Interviewer: The target is a gamma-glutamylcyclotransferase family protein from an Alphaproteobacteria bacterium.

Target sequence: MHNIFVYGTLKRGYPNFDTGMGGTAFVGAYRTVELYPLVIGGPWLSPNLIDEPGVGHQVTGEIFTATDEAVEFLDHFEMTHIAIGYRRVERSFEALDGDTVTTAWVYVRDRENIDGAIEELTDTYPLDQRYIIPSKRPKT

Starting nanobody, numbered sequentially: DVQLQESGGGLVQAGGSLRLSCAASGSILDFLVVGWWRQAPGKEREFVARILDNEIIHLADSVKGRFTISIDSAENTLALQMNRLKPEDTAVYYCFAPEDDGRWGQGTQVTVSS

A model of the two together, with the target as the first chain:
């Protein structure tokens, strides 16, 4: 079992939760221990946690436990969005309602890999109706 | 919009088998993810099985070795072969494909008697 932190469209009540988070179990609400930039960018207007620790905000999200197979599925799912996709890294997170700090996997981007204009957020990715789900994207 | 319709549910004794099918009005191969979820009375919907990009299969731990998921491209259907059924498998089974609000079929009842 692994801890996975999600901050974007995979959160409960968000467009990709049902698609992507099968085989996982909700743990709780967390935020990054370090500051990170959180941006909307790319052709599908996806949320991106930029791997620039120390810049930006403590980003809020949710931790789930996941089986090895669920993590393998998510690795594929996160790479199918773009050719130079997300990277899975291990980072530290603290619970929103307590003192607990834990490590978890998280999918991050390098800033140079985001094509086009970006929109900087603060600590939280909101429900954003501009996001284009995979089933509505051009094929190939 | 794509319409999804499940079939193949029924009453079966423990240890038996059923094959569920999900017919789609559009091309099922065009979805990045398709799968099966189930819901027993009074419980949350539970992941059963899915296929990513027509290639990568993920089964829930509770059904591994017993259930098989596949796409029949000629029939444009998603199938769930369920073997060695247990009473705990009793639920309404839903075909799923992602859309804005999630695209679910109407469900097909599977009842496994002891």
């Amino acid at each position: 079992m692994h801890n996975i932190f999600v901050y974007g469209t995979l959160k409960r009540g968000y467009p990709n939760f049902d698609t992507g988070m099968g085989g996982t179990a909700f743990v709780g609400a967390y935020r990054t221990v370090e500051l990170y930039p959180l941006v909307i960018g790319g052709p599908w207007l996806s949320p991106n946690l930029i791997d620039e620790p120390g810049v930006g905000h403590q980003v809020t999200g949710e931790i789930f436990t996941a089986t090895d197979e669920a993590v393998e599925f998510l690795d594929h799912f996160e790479m199918t969005h773009i050719a130079i996709g997300y990277r899975r890294v291990e980072r530290s997170f603290e619970a929103l309602d307590g003192d607990t700090v834990t490590t978890a996997w998280v999918y991050v981007r390098d800033r140079e890999n985001i094509d086009g204009a970006i929109e900087e957020l603060t600590d939280t990715y909101p429900l954003d109706q501009r996001y284009i789900i995979p089933s509505k994207r051009p094929k190939t | 919009d794509v319409q999804l319709q499940e079939s193949g549910g029924g009453l079966v004794q423990a240890g038996g088998s059923l094959r569920l099918s999900c017919a789609a009005s559009g091309s099922i191969l065009d979805f990045l993810v398709v799968g099966w979820w189930r819901q027993a009375p009074g419980k949350e919907r539970e992941f059963v099985a899915r296929i990513l990009d027509n290639e990568i299969i993920h089964l829930a731990d509770s059904v591994k070795g017993r259930f098989t998921i596949s796409i029949d491209s000629a029939e444009n259907t998603l199938a769930l072969q369920m073997n060695r059924l247990k009473p705990e498998d009793t639920a309404v089974y839903y075909c799923f494909a992602p859309e804005d609000d999630g695209r679910w079929g109407q469900g097909t009842q599977v009842t496994v008697s002891s």

Designer: All structures and effects on binding discussed here come from computer modelling rather than measurement.

Interviewer: What does Ile56Gln do in the nanobody's CDR2?

Designer: Ile56 rests against the target's His76, and replacing it is expected to reduce affinity. Gln56 hydrogen-bonds to the target's Glu72 instead, while the binder's Val33 and Arg50 lose contacts with target Thr19. An exposed hydrogen bond probably cannot repay those losses. The starting design remains the incumbent, the best so far.

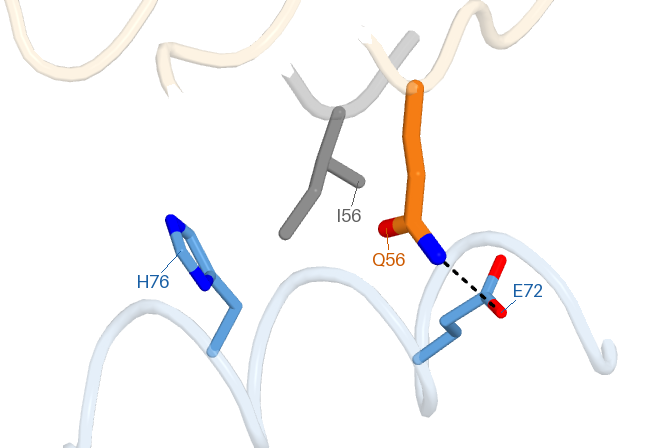
Ile56Gln beside target Glu72 and His76, with the old side chain gray, the new one orange and target residues blue. In every panel, a dashed line is a polar contact in that particular model; the description keeps to bonds found in a majority of the models.

Interviewer: What about Val33Asn, in CDR1?

Designer: Val33 sits among the target's Thr19, Phe73 and Phe77. Predicted affinity decreases sharply, and the model finds no convincing way to dock the nanobody. This largely nonpolar patch probably offers an amide too few hydrogen-bonding partners to replace the water it would shed.

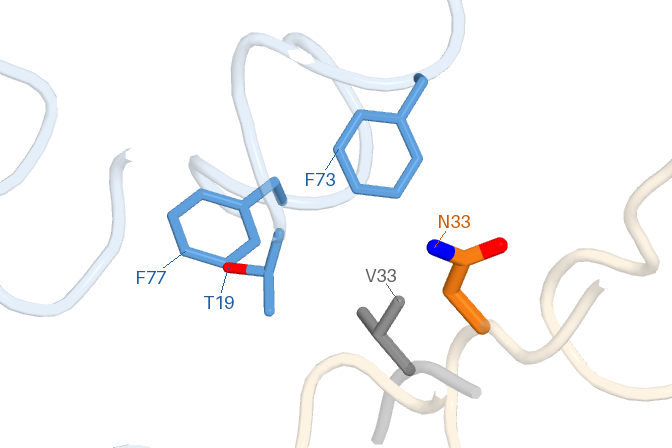
Val33Asn with target Thr19, Phe73 and Phe77.

Interviewer: And Asp100Asn, in CDR3?

Designer: Asp100 forms a salt bridge with the target's Lys136. The substitution is predicted to be deleterious. Asn100 makes no lasting contact, and binder residues 30 to 32 lose some of theirs. Since the two side chains are nearly the same shape, the charge is likely what matters.

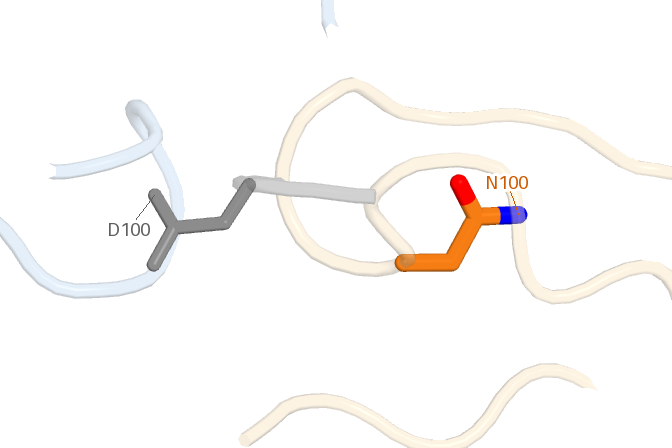
Asp100Asn, with the old binder laid onto the new pose and no target residue near enough to draw.

Interviewer: How does Leu52Tyr fare?

Designer: Leu52, in CDR2, lies against the target's Phe73, His76 and Phe77. The result is a large predicted loss. Tyr52 keeps all three neighbors and adds a hydrogen bond to the His76 backbone, but CDR1 loses contacts with target Phe77, Ser135 and Lys139. The rigid ring may be too bulky to let both loops settle at once.

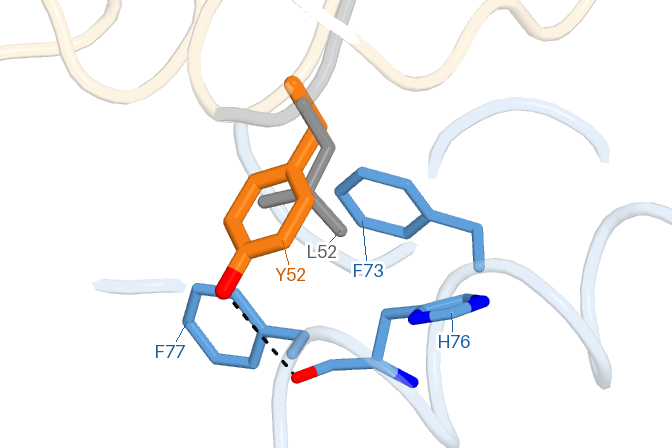
Leu52Tyr with target Phe73, His76 and Phe77.

Interviewer: What happens with Leu52Met/His58Ile/Glu99Tyr?

Designer: Besides Leu52 on its aromatic patch, this changes His58 in CDR2, which touches target Glu69 and Ala70, and Glu99 in CDR3, which only grazes target Ile133, Ser135 and Lys136. Predicted affinity increases, making this design the incumbent.

Met52 keeps the same three partners, Ile58 meets Glu69 and Phe73, and Tyr99 leans on Lys136. The binder's Asp61 also no longer sits near the like charge of Glu69. Better nonpolar coverage of Phe73 is a plausible reason, though this design alone cannot divide the credit.

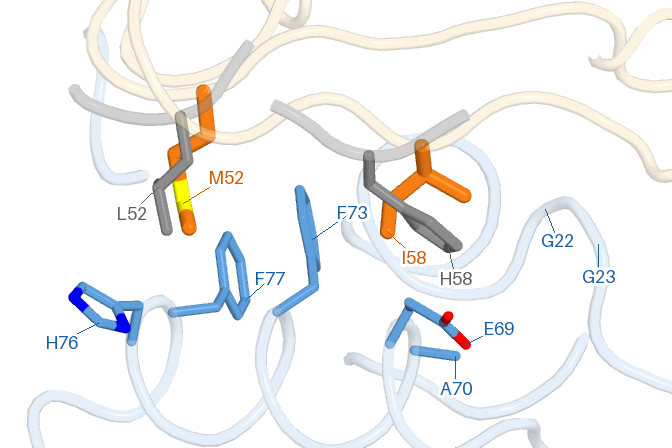
His58Ile and Leu52Met with target residues including Glu69, Phe73, His76 and Phe77.

Interviewer: On that background, what does Phe31Leu/Ile56Val/Phe96Leu do?

Designer: Phe31 in CDR1 touches target Ser135, Ile56 touches His76, and Phe96 in CDR3 covers Asp18 and Thr19. The set is predicted to be neutral, so the incumbent stays. Leu31 retains Ser135, Val56 contacts Phe73 as well as His76, and Leu96 keeps only Asp18. Smaller hydrophobic residues seem tolerated here, although gains and losses could be cancelling.

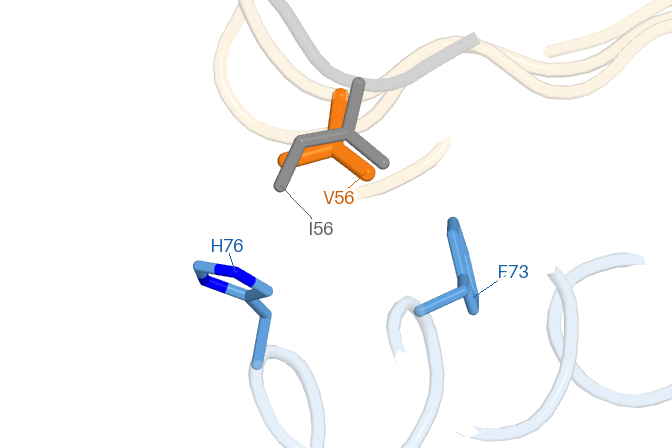
Ile56Val with target Phe73 and His76.

Interviewer: And Leu32Tyr/Ile58Phe/Phe96Lys?

Designer: Leu32 in CDR1 contacts target Phe77 and Pro134, Ile58 contacts Glu69 and Phe73, and Phe96 lies over Asp18 and Thr19. Together the substitutions are expected to reduce affinity greatly. Both new rings keep the old partners, Phe58 adds Glu72, and Lys96 forms a salt bridge with Asp18. However, Lys96 does not cover Thr19, and the binder's Pro98 loses its backbone hydrogen bond to Ser135. Crowding or a partly buried charge could be responsible, but no single substitution can be blamed.

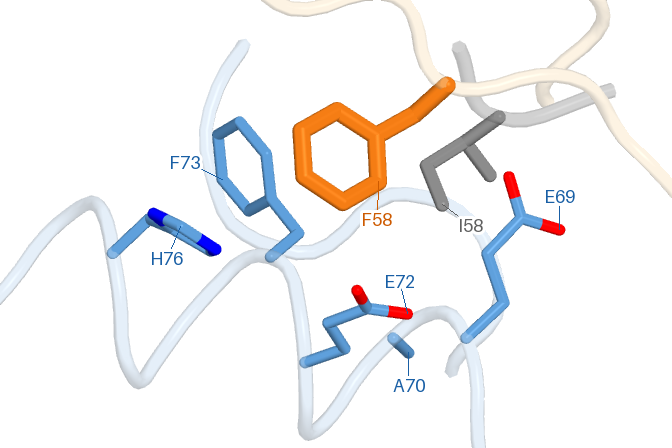
Ile58Phe with target residues including Glu69, Glu72 and Phe73.

Interviewer: What about Phe31Tyr alone?

Designer: Phe31 leans on the target's Ser135, and adding a hydroxyl is predicted to be harmless, with no advantage over the incumbent. Tyr31 makes the same contact and nothing else shifts, suggesting that the hydroxyl finds no useful partner.

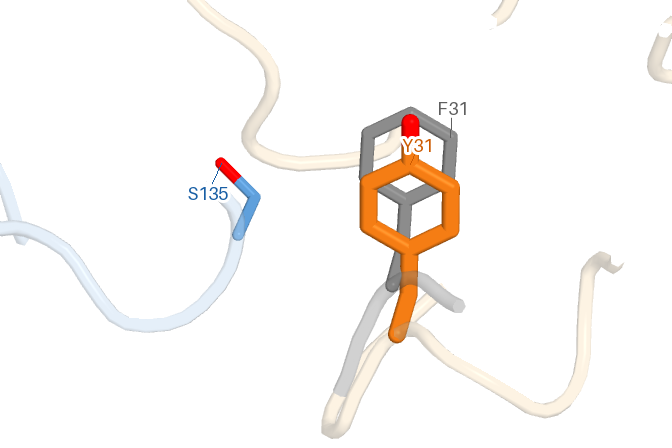
Phe31Tyr with target Ser135.

Interviewer: What comes of Asp30Ser/Phe31Ile/Tyr99Asp?

Designer: In the incumbent, Asp30 in CDR1 only brushes target Ser135 and Lys139, while Phe31 touches Ser135 and Tyr99 touches Lys136. Predicted affinity is essentially unchanged, and the substitutions are not kept. Ser30 hydrogen-bonds through its backbone to Lys139, Ile31 has no consistent partner, and Asp99 forms a salt bridge with Lys136. These positions probably lie at a forgiving rim, where water weakens the value of new polar contacts.

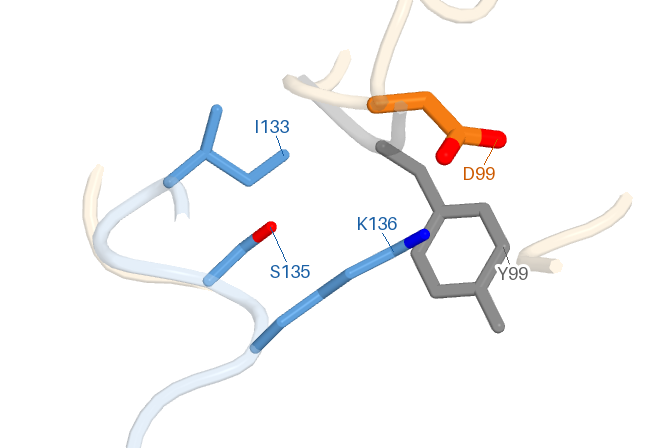
Tyr99Asp with target Ile133, Ser135 and Lys136.

Interviewer: And Pro98Lys, in CDR3?

Designer: The backbone of Pro98 hydrogen-bonds to the target's Ser135. The substitution is predicted to be very harmful, and no reliable complex emerges. Proline may hold the loop in shape, or there may be no room for a long, charged side chain.

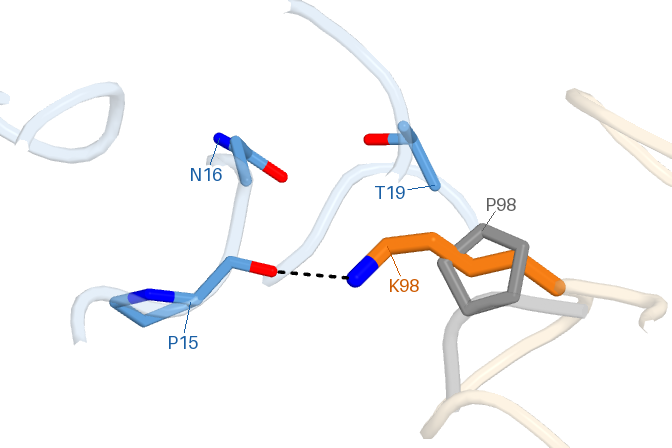
Pro98Lys with target Pro15, Asn16 and Thr19.

Interviewer: What does Arg50Trp do in CDR2?

Designer: Arg50 hydrogen-bonds to the backbone of target Gly20 and Gly22 and lies against Gly20 and Phe73. Predicted affinity falls steeply, leaving no trustworthy binding arrangement. Arginine can offer several hydrogen bonds to backbone carbonyls from the end of a flexible chain, which a broad, stiff indole probably cannot imitate.

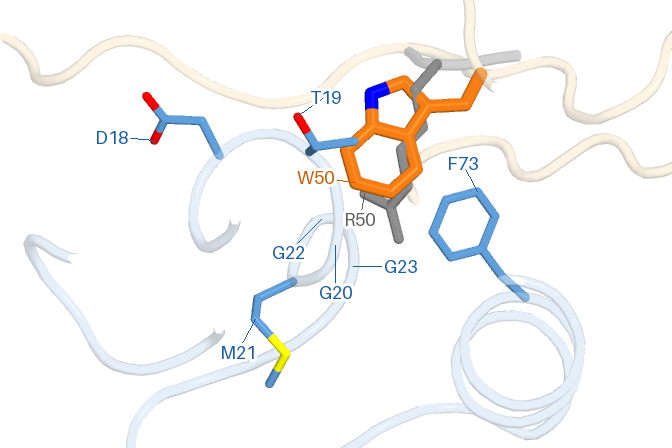
Arg50Trp with target Asp18 through Gly23 and Phe73.

Interviewer: How about Arg50Leu/Met52Leu/Ile56Leu?

Designer: Arg50 holds that glycine-rich backbone, Met52 covers target Phe73, His76 and Phe77, and Ile56 touches His76. This is a large predicted loss. Leu52 and Leu56 keep those partners, but Leu50 touches only Phe73, the nanobody shifts, and its Phe31 leaves Ser135. The missing backbone hydrogen bonds are the likeliest cause, though the other substitutions may contribute.

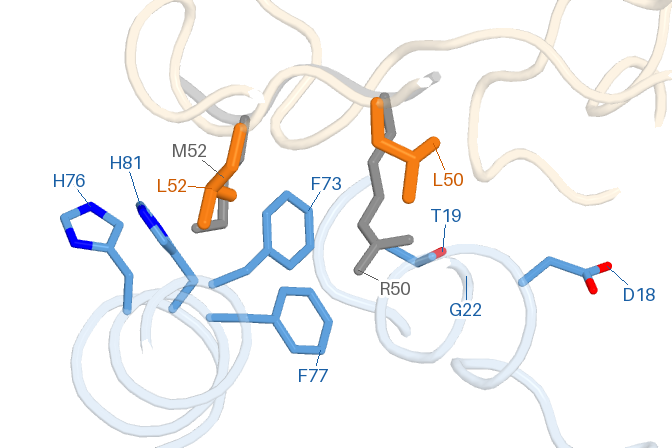
Arg50Leu and Met52Leu with target residues including Thr19, Gly22, Phe73, His76 and Phe77.

Interviewer: And Val33Gln/Ile56Thr/Phe96Tyr?

Designer: Val33 contacts target Thr19, Phe73 and Phe77, Ile56 contacts His76, and Phe96 contacts Asp18 and Thr19. The combination is predicted to be strongly deleterious, and the model cannot place the binder with confidence. All three substitutions add polarity. Gln33 is a natural suspect given the Val33Asn result, but its effect is not isolated.

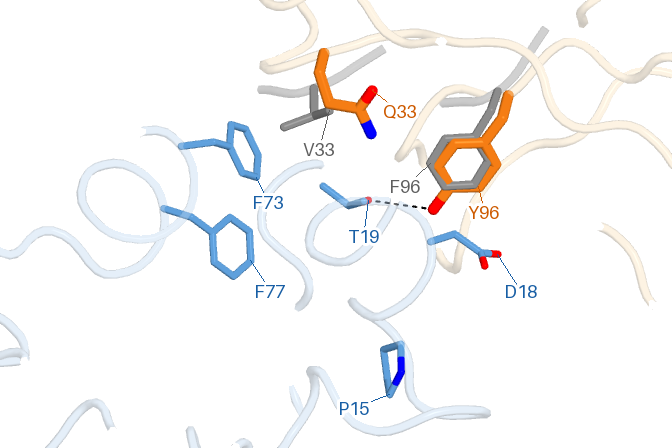
Val33Gln and Phe96Tyr with target Pro15, Asp18, Thr19, Phe73 and Phe77.

Interviewer: What happens with Arg50Gln?

Designer: Arg50 spans the target's Gly20 and Gly22 backbone and the Phe73 ring. Glutamine is expected to reduce affinity substantially. It hydrogen-bonds to the backbone of Asp18 and Thr19 instead and does not reach Phe73, while the binder's Phe31 and Val33 lose Ser135 and Phe77, respectively. Hydrogen bonding alone seems insufficient, so arginine's length and charge probably matter too.

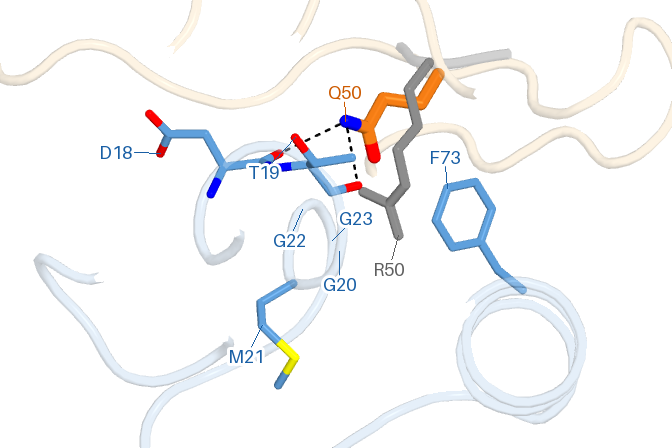
Arg50Gln with target Asp18 through Gly23 and Phe73.

Interviewer: What about Arg50Tyr/Met52Val/Asp100Tyr?

Designer: That replaces the binder's link to the target's glycines, its cover over Phe73, His76 and Phe77, and its salt bridge to Lys136. Predicted affinity drops a long way. The nanobody docks differently, with Tyr50 against target Pro43, Leu45 and Ile132 and hydrogen-bonded to the Pro43 backbone. Val52 meets Arg130, and Tyr100 has no stable contact. Losing several anchors together probably makes the original arrangement untenable.

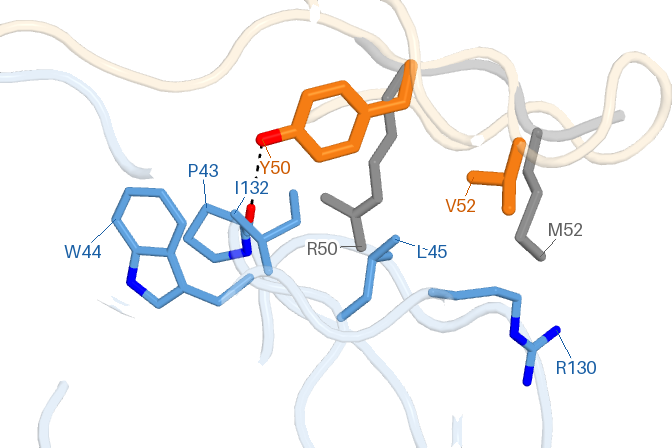
Arg50Tyr and Met52Val near target Pro43, Leu45, Arg130 and Ile132, with the old binder laid onto the new pose.

Interviewer: And Tyr99Leu?

Designer: Tyr99 rests on the target's Lys136. Leucine brings a predicted gain, and this design becomes the incumbent. Leu99 merely grazes Ile133, so its own contacts do not explain the result. Elsewhere, the binder's Arg103 gains a salt bridge to Asp18 and a hydrogen bond to the Pro15 backbone, although Val33 loses Phe77. Leucine may let CDR3 settle in a way that brings Arg103 into reach.

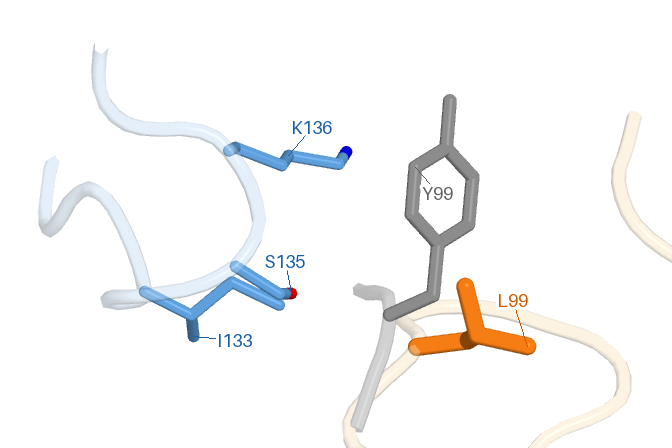
Tyr99Leu with target Ile133, Ser135 and Lys136.

Interviewer: What does Ile58His do?

Designer: Ile58 lies against target Glu69 and Phe73. Restoring the original histidine is expected to reduce affinity, so isoleucine stays. His58 touches Glu69 and Ala70 but leaves Phe73, and gains elsewhere, including a salt bridge from binder Asp30 to Lys139, do not compensate. This isolates position 58 and suggests that nonpolar contact with Phe73 is valuable.

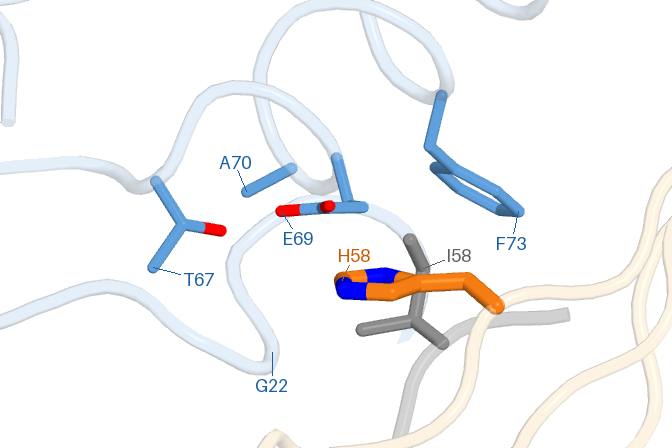
Ile58His with target residues including Glu69, Ala70 and Phe73.

Interviewer: Which design comes out best overall?

Designer: The one carrying Leu52Met/His58Ile/Glu99Leu relative to the start. Its predicted affinity is far higher, and its interface is modelled with confidence.

Final sequence: DVQLQESGGGLVQAGGSLRLSCAASGSILDFLVVGWWRQAPGKEREFVARIMDNEIIILADSVKGRFTISIDSAENTLALQMNRLKPEDTAVYYCFAPLDDGRWGQGTQVTVSS

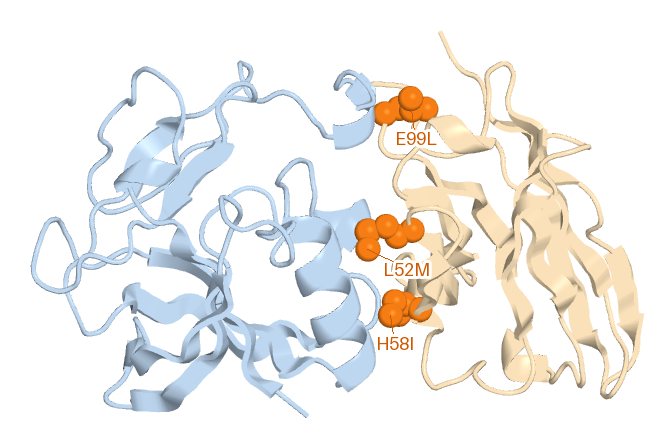
The final complex, with the target pale blue, the binder pale orange and side chains that differ from the start as orange spheres.

Interviewer: So what does this target want from a binder?

Designer: The predictions favor aliphatic side chains around the target's Phe73, His76 and Phe77, supplied by the binder's Val33, Met52, Ile56 and Ile58. They favor specific polar anchors alongside: Arg50 for the Gly20 and Gly22 backbone, Pro98 for a backbone hydrogen bond to Ser135, and a negative charge at 100 for Lys136. Leucine is preferred at 99, perhaps because it helps Arg103 reach target Asp18, which the binder's Trp37, Phe96 and Trp104 also contact. Positions 30 and 31 appear permissive.

The predictions argue against amides at 33 or 56, tyrosine at 52, histidine at 58, lysine at 98, removing the charge at 100, and every replacement tried for Arg50. A new hydrogen bond or salt bridge is not expected to help when it costs the nonpolar contacts and anchors already in place.